Designing a minibinder against a CENP-V/GFA domain protein

How can one small protein cover an oily surface while also accommodating the charges around it? That was the problem posed by this site on a CENP-V/GFA domain-containing protein from an unclassified Oleiphilus. Aromatic rings and leucines shared the surface with lysines, arginines and a glutamate, all of which pay a price when stripped of water without a suitable partner.

The target sequence, possibly one domain of the protein, was: MTSQSFHQSASCSCTTSKITVRAQPFSRFKCHCTICQEIYNKPYAEFVVVNAKNVELNKSDQLLFAKYRRPPALTRGICQNCQSPLVGFLRLAPFLKLAFIPIDRFEDPGALPAAQGHIFYHSRSEEIDDNLPKFSGYWKSELAVSQSVLKGLIQH

The starting binder, 94 residues long, was: PRIKRLLRRIFKDVIRELHRHFPNVNPDVVRAFDRYFEELLEEYPDDDEDLIDDFVDFVIFLVAVFSILNGGDFDPSSFIDKFEKKFDEAIDEL

Structure prediction before any mutation:
Amino acid sequence: MTSQSFHQSASCSCTTSKITVRAQPFSRFKCHCTICQEIYNKPYAEFVVVNAKNVELNKSDQLLFAKYRRPPALTRGICQNCQSPLVGFLRLAPFLKLAFIPIDRFEDPGALPAAQGHIFYHSRSEEIDDNLPKFSGYWKSELAVSQSVLKGLIQH
Amino acid sequence: PRIKRLLRRIFKDVIRELHRHFPNVNPDVVRAFDRYFEELLEEYPDDDEDLIDDFVDFVIFLVAVFSILNGGDFDPSSFIDKFEKKFDEAIDEL
């Protein structure tokens, strides 16, 4: 078949947990929410978004999934061997379940789309001086993500 | 059923306000969202807090859909601000 098919593995930090992503992610954001700050021990985390139907859990025995109720309200899979997050899931609509994957889990992060903005910026631990849009507020941040996802699905 | 009754009331208000901005929207679209809302309610026990989170995500997605369909004078950010405030007040009453 064509060489343009997207296919990448992504792993937790210790490589015990592994997923396969079989479609080009259509969104990428820098998330400043407090959950991301705590889980990643960083000022923010950077994620791509893809339809969950294109994500396969290859090695998931050590992934513990839990619902995190602060924004974003994701069901996050964290590897119990290394405590690093690998994938989060969110159902937006009956036909649309999204997967959120940290960019640094991918084998080739250079193949991922460009970042589109900062979300949950009201929770930032530091000001970021770049030209990307910065979305503050819980509902406004999810609106920005939802609009990006829908535009990606339409241009698909 | 206190959470479900509250969410039904809020959803009616959201649809009413969206319809004021989009009076010519295809009624099949509205019916599809009504059907999904009912499916969402059926997935959860009455007072499960996960229902609240999923409802908020659904409402925001609905607003995003309408914002893309008819981008004219509709301001989805202002719409979201109004409903976020109303939602927070209603949840505090529970």

All the structures and binding effects here were computed, and experiments would be needed to confirm them.

At the start, the binder's third helix lay along the site. Its acidic end faced the target's K67 and R69, while its nonpolar side chains met the target's helix around W139 and L143 and the stretch from L92 to L96. Binder helices 2 and 4 flanked it. Each design made substitutions in the current lead, meaning the best binder so far, and was compared with it.

1. Once F83->Y was in the sequence, predicted affinity was higher. This position in binder helix 4 only grazed the target's W139, with or without the added hydroxyl. Elsewhere, binder D53 and D54 gained salt bridges to the target's K67 and R91, respectively, while binder F61 lost contact with the target's L96. The new charge pairs may have helped, but the contacts at position 83 did not explain the gain. This design became the current lead.

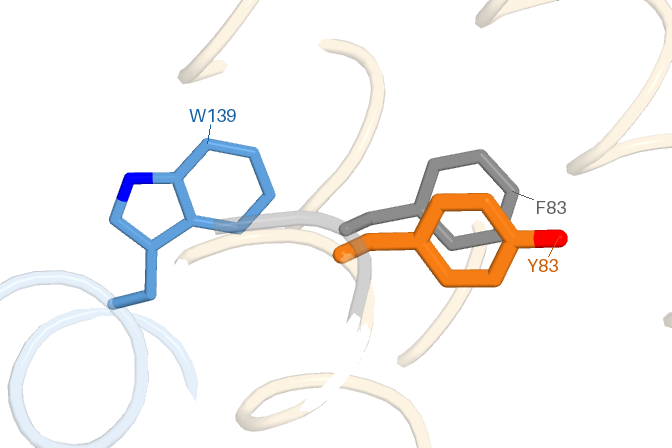
F83->Y beside the target's W139, with the old side chain in gray, the new one in orange and the target in blue. Dashes in these pictures mark polar contacts in a single prediction; the text counts only contacts that most of the models share.

2. The design with V63->L and Y83->W was set against the current lead, and its modelled binding was inferior. In helix 3, valine had rested against the target's L143, which the longer leucine hardly reached. Tryptophan did make fuller contact with the target's W139 than tyrosine had. The larger side chains may have shifted the fit, though neither could be blamed alone, and both were dropped.

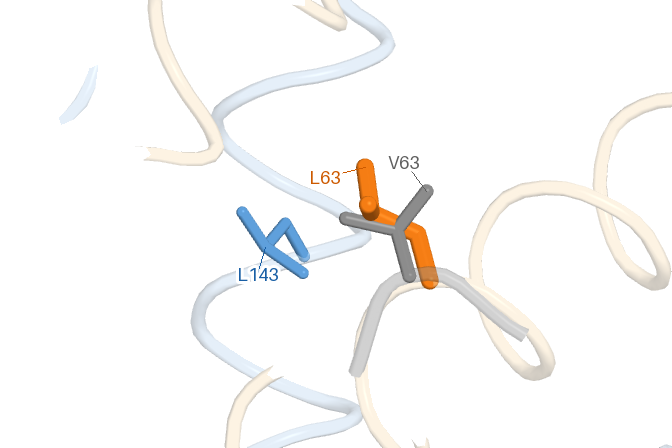
V63->L beside the target's L143.

3. The predicted effect of F33->L, Y36->S and E39->Q on binding was favorable. All three lay in helix 2, where positions 33 and 39 made no lasting contact with the target before or after. Tyrosine had leaned on the target's P94, whereas serine only brushed P94 and F95. Meanwhile binder V56, D57 and F58 gained contacts with the target's Y138, L90 and A93, respectively. Perhaps a slimmer helix 2 let helix 3 settle more closely. The three substitutions were carried forward together.

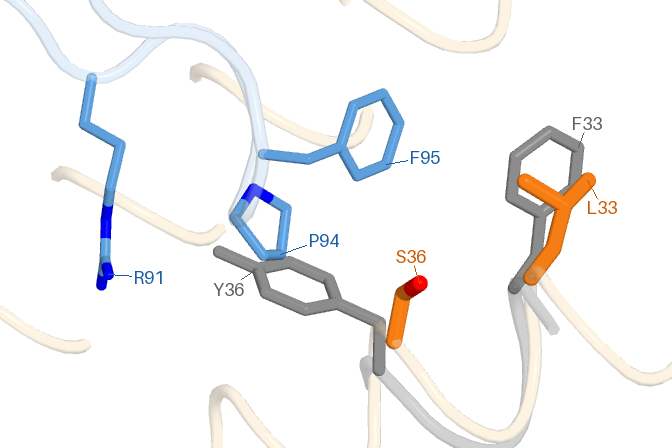
Y36->S and F33->L, with the target's R91, P94 and F95.

4. With V59->A, I60->P and P76->A, the complex was expected to be far looser than with the current lead. Position 59 still touched the target's W139, position 60 still met the target's W139, E142 and L143, and position 76 stayed marginal. Proline, however, cannot donate a backbone hydrogen bond and may have strained the middle of helix 3, while alanine offered less surface than valine. No single cause was isolated, and the lead stood.

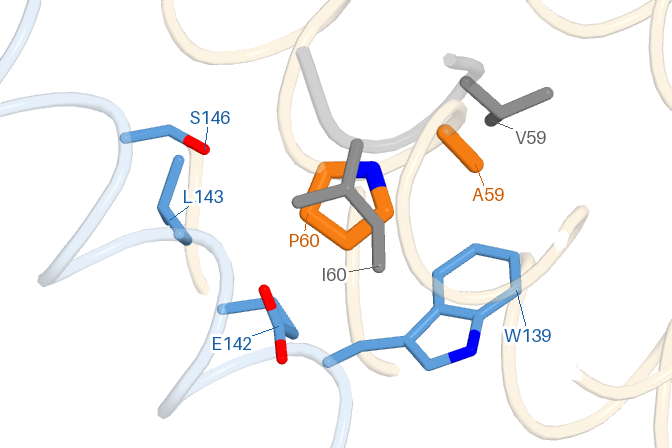
I60->P and V59->A, with the target's W139, E142, L143 and S146.

5. After I60->V and E84->A, computed binding was greatly reduced. Valine kept isoleucine's partners, the target's W139, E142 and L143, and alanine in helix 4 still touched that same tryptophan, as glutamate had. Both replacements were smaller, so they plausibly covered the same neighbours less completely. Neither was kept.

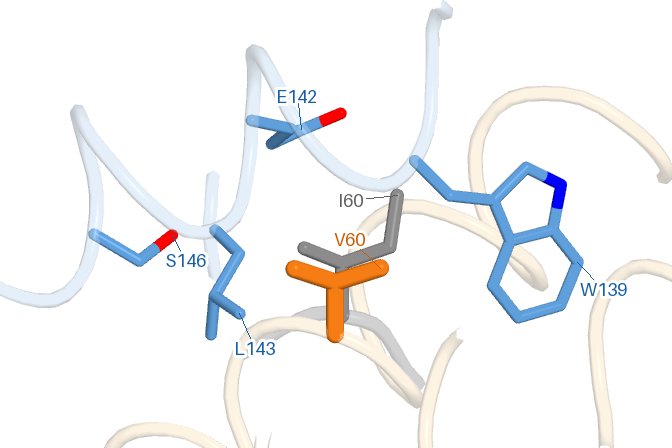
I60->V, with the target's W139, E142, L143 and S146.

6. Once D50->Q, D53->Y and I80->F were in place, predicted affinity was much lower. Both aspartates had formed salt bridges with the target's K67 and R69, and isoleucine had lain against the target's W139 and K140. This design could not be placed reliably on the target, so its new contacts were unknown. Removing two negative charges opposite a basic patch while adding two bulky rings was a plausible cause. The lead was unchanged.

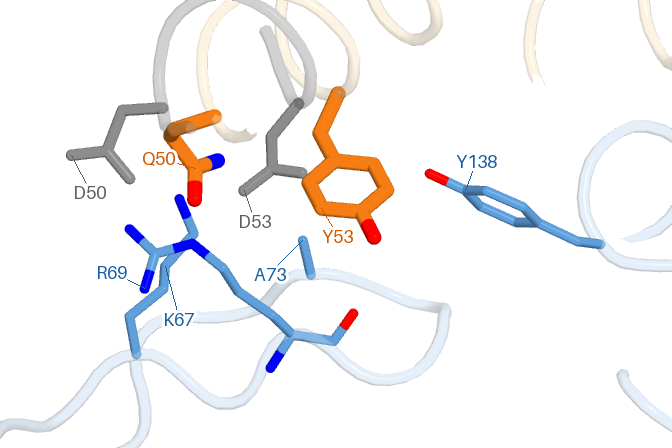
D53->Y and D50->Q, laid onto the earlier design's pose, with the target's K67, R69, A73 and Y138.

7. Compared with the current lead, the design bearing V56->N and I80->A was far inferior in modelled binding. Asparagine stayed against the target's Y138 and W139, putting a polar amide where valine had offered those rings only hydrocarbon. Alanine kept contact with the target's W139 but lost K140, and binder F87 also let go of that tryptophan. This pair alone could not show which substitution mattered, and it was set aside.

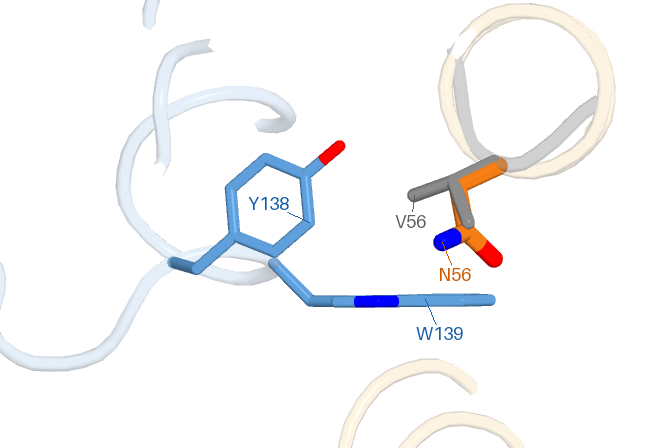
V56->N beside the target's Y138 and W139.

8. The predicted effect of V56->N alone was strongly detrimental. Where valine had nestled against the target's Y138 and W139, asparagine only skimmed them, and binder V59 and F87 lost their contacts with the tryptophan too. This suggested that V56 held together a nonpolar cluster, in which an amide would give up water for little return. The substitution was sufficient for a loss like that of design 7, and valine stayed.

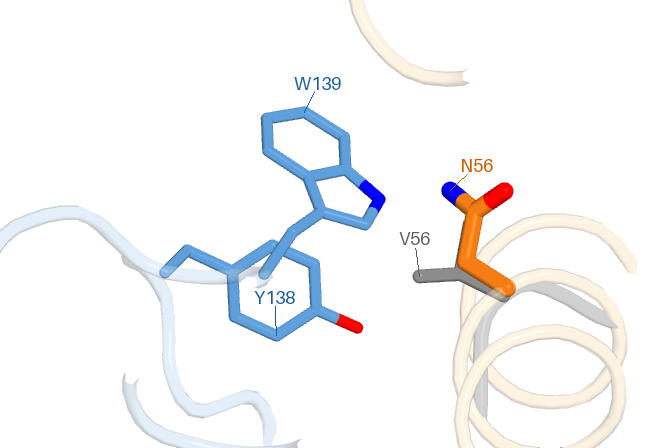
V56->N, with the target's aromatic residues Y138 and W139.

9. With I80->A alone, the complex was expected to be about as tight as with the current lead. Isoleucine's contacts with the target's W139 and K140 dwindled to light touches, but binder Y83 and D81 gained contacts with those two residues, perhaps compensating. Position 80 therefore tolerated a small side chain, which pointed again to asparagine as the trouble in design 7. The lead kept I80.

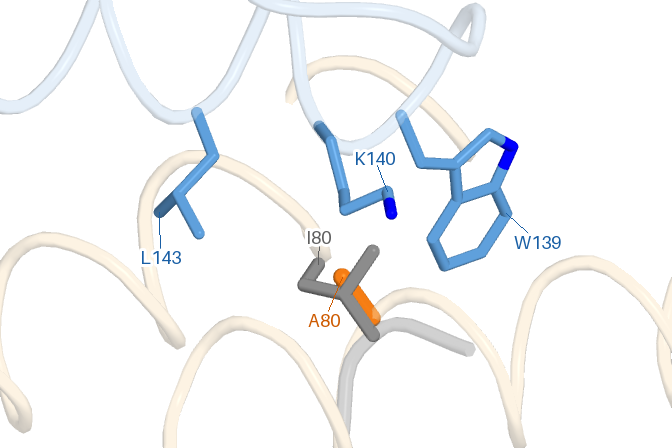
I80->A, with the target's W139, K140 and L143.

10. After A64->M, P76->W and S77->E, computed binding fell sharply. In the lead, A64 sat against the target's S146 and Q147, P76 lay at the fringe of the interface, and S77 hydrogen-bonded to the target's K140. No dependable arrangement emerged for the new complex. Methionine may have been too large for alanine's space, but the tryptophan or the loss of serine could equally have contributed. All three were discarded.

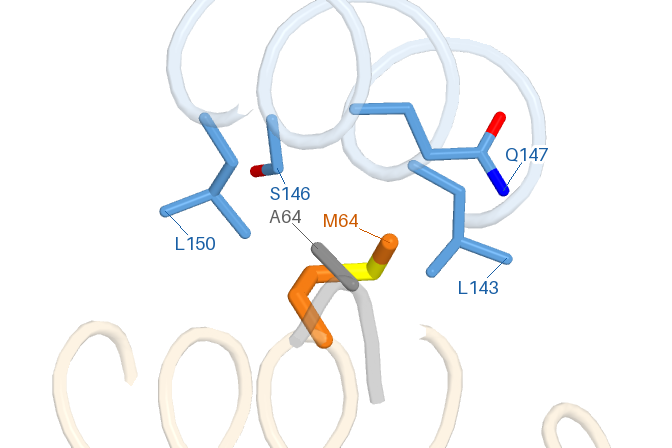
A64->M, with the target's L143, S146, Q147 and L150.

11. Once D53->G and V56->I were introduced, predicted affinity was far lower. Glycine gave up aspartate's salt bridges to the target's K67 and R69 and its contact with A73, leaving a faint touch on the target's P71. Isoleucine still met the target's Y138 and W139. Lost charge pairing and glycine's poor helix-forming tendency seemed the likelier explanation, although crowding at position 56 could not be excluded. The lead stood.

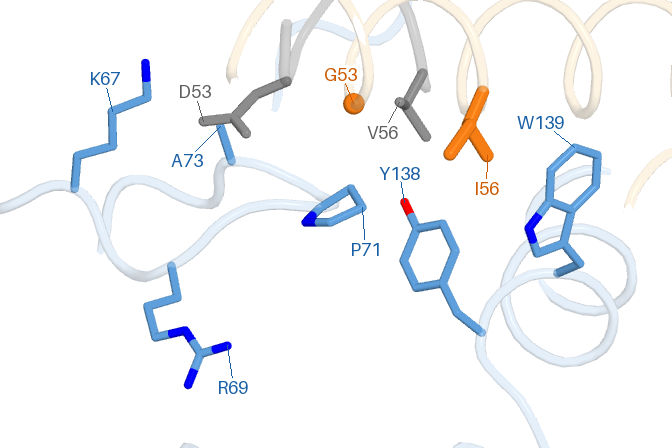
V56->I and D53->G, with the target's K67, R69, P71, A73, Y138 and W139.

12. The design with V56->N and P76->A was set against the current lead, and its modelled binding was inferior. Asparagine held on to the target's W139 but lost Y138, again suggesting a poor match to the aromatic pair. Alanine, like proline, only grazed the target's L143 and Q147. The loss was milder than with V56->N alone, for reasons the contacts left unclear. Neither substitution was kept.

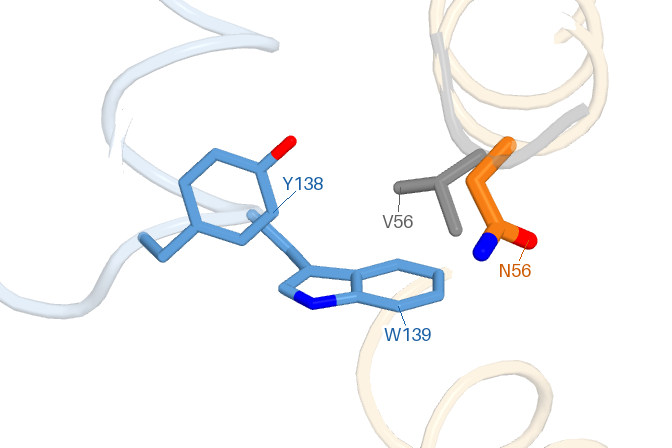
V56->N next to the target's Y138 and W139.

13. The predicted effect of S36->M, D53->E and S77->V was detrimental. Methionine made firmer contact with the target's P94, and valine replaced a hydrogen bond to the target's K140 with simple packing. Glutamate preserved the charge at position 53 but paired with the target's R69 and R70 instead of K67 and R69, while binder E49 lost its bridge to the target's R69. The acid's length may thus have mattered, although the other substitutions clouded that inference. The lead was retained.

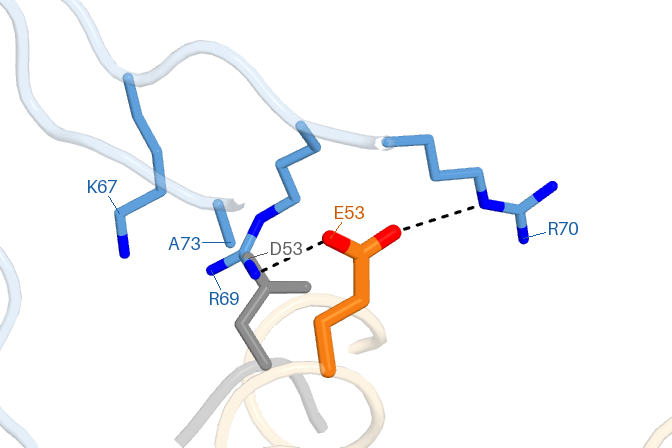
D53->E, with the target's K67, R69, R70 and A73.

14. With D57->N and L62->V, the complex was expected to be tighter than with the current lead. In helix 3, aspartate had lain against the target's L90, L92 and E142, bringing two negative charges together. Asparagine kept those neighbours, removed the like-charge pairing and formed a hydrogen bond to the backbone of the target's R91. Position 62 had no stable target contact in either form. That made asparagine the likelier contributor, though it was not tested alone. Both substitutions entered the lead.

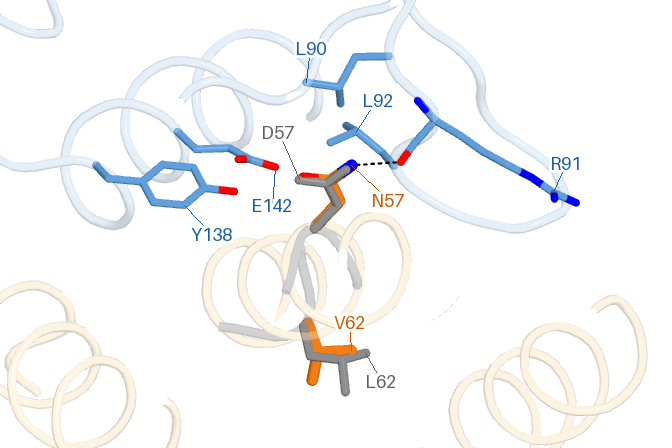
D57->N and L62->V, with the target's L90, R91, L92, Y138 and E142.

15. After V56->N was made in this new lead, computed binding was reduced. Asparagine touched the target's W139 but lost valine's contact with Y138, and binder D54 lost its salt bridge to the target's R91. The aromatic pair still appeared to prefer a nonpolar partner, and valine remained.

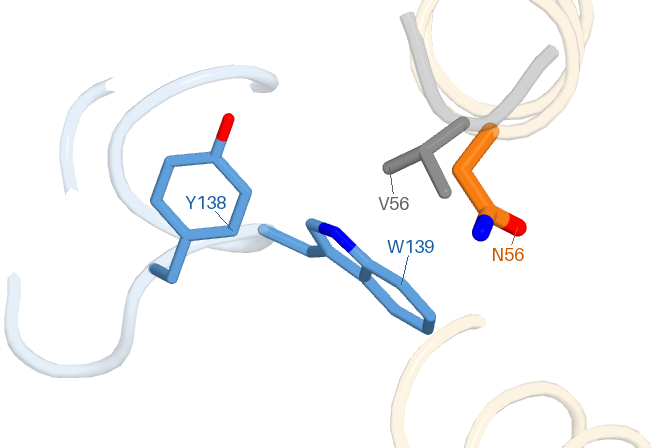
V56->N alongside the target's Y138 and W139.

16. Once D54->Q was in the sequence, predicted affinity was essentially unchanged. This helix 3 aspartate had formed a salt bridge with the target's R91, which glutamine scarcely reached. The bridge appeared dispensable, perhaps because binder E43 also paired with that arginine. The lead kept D54.

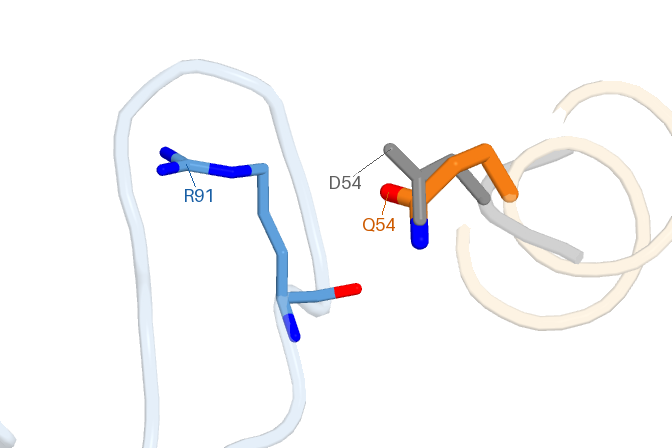
D54->Q beside the target's R91.

The best binder overall was design 14, which carried F33->L, Y36->S, E39->Q, D57->N, L62->V and F83->Y. It was predicted to bind far better than the starting binder, and its interface was modelled with confidence.

Its sequence was: PRIKRLLRRIFKDVIRELHRHFPNVNPDVVRALDRSFEQLLEEYPDDDEDLIDDFVNFVIFVVAVFSILNGGDFDPSSFIDKYEKKFDEAIDEL

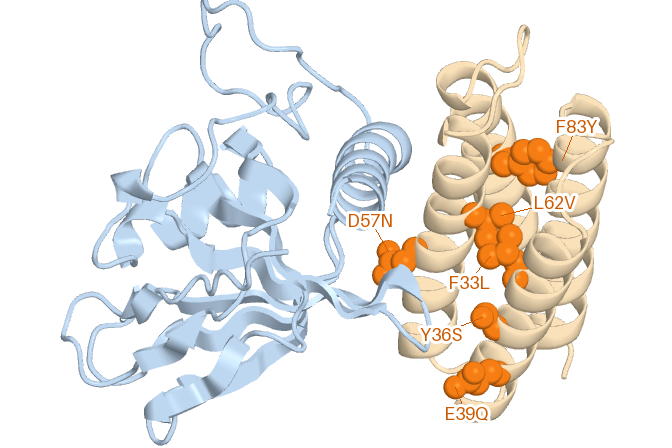
The whole final complex, with the target in pale blue, the binder in pale orange and the side chains that differ from the start as orange spheres.

What, then, did this target want? The predictions favored a nonpolar face on binder helix 3, with V56 against the target's Y138 and W139, and I60 spanning the target's W139, E142 and L143. Binder V59, E84 and F87 added to the cover over that tryptophan, as did I80, which could shrink without evident cost. Binder F61, V65 and I68 extended the nonpolar contact toward the target's L92, F95, L150 and I154, although they were never varied.

Around that face, the predictions favored acids at binder positions 49, 50 and 53, opposite the target's K67 and R69, and a neutral hydrogen-bonding amide at position 57, near the target's E142. The charge at position 54 was optional. They also favored tyrosine over phenylalanine at 83 and, as part of a group, a small residue at 36.

The clearest thing to avoid was polar asparagine at binder position 56. With less certainty, because the substitutions came in groups, the predictions also argued against proline or a smaller side chain at 60, added bulk at 64, and replacing the aspartate at 53.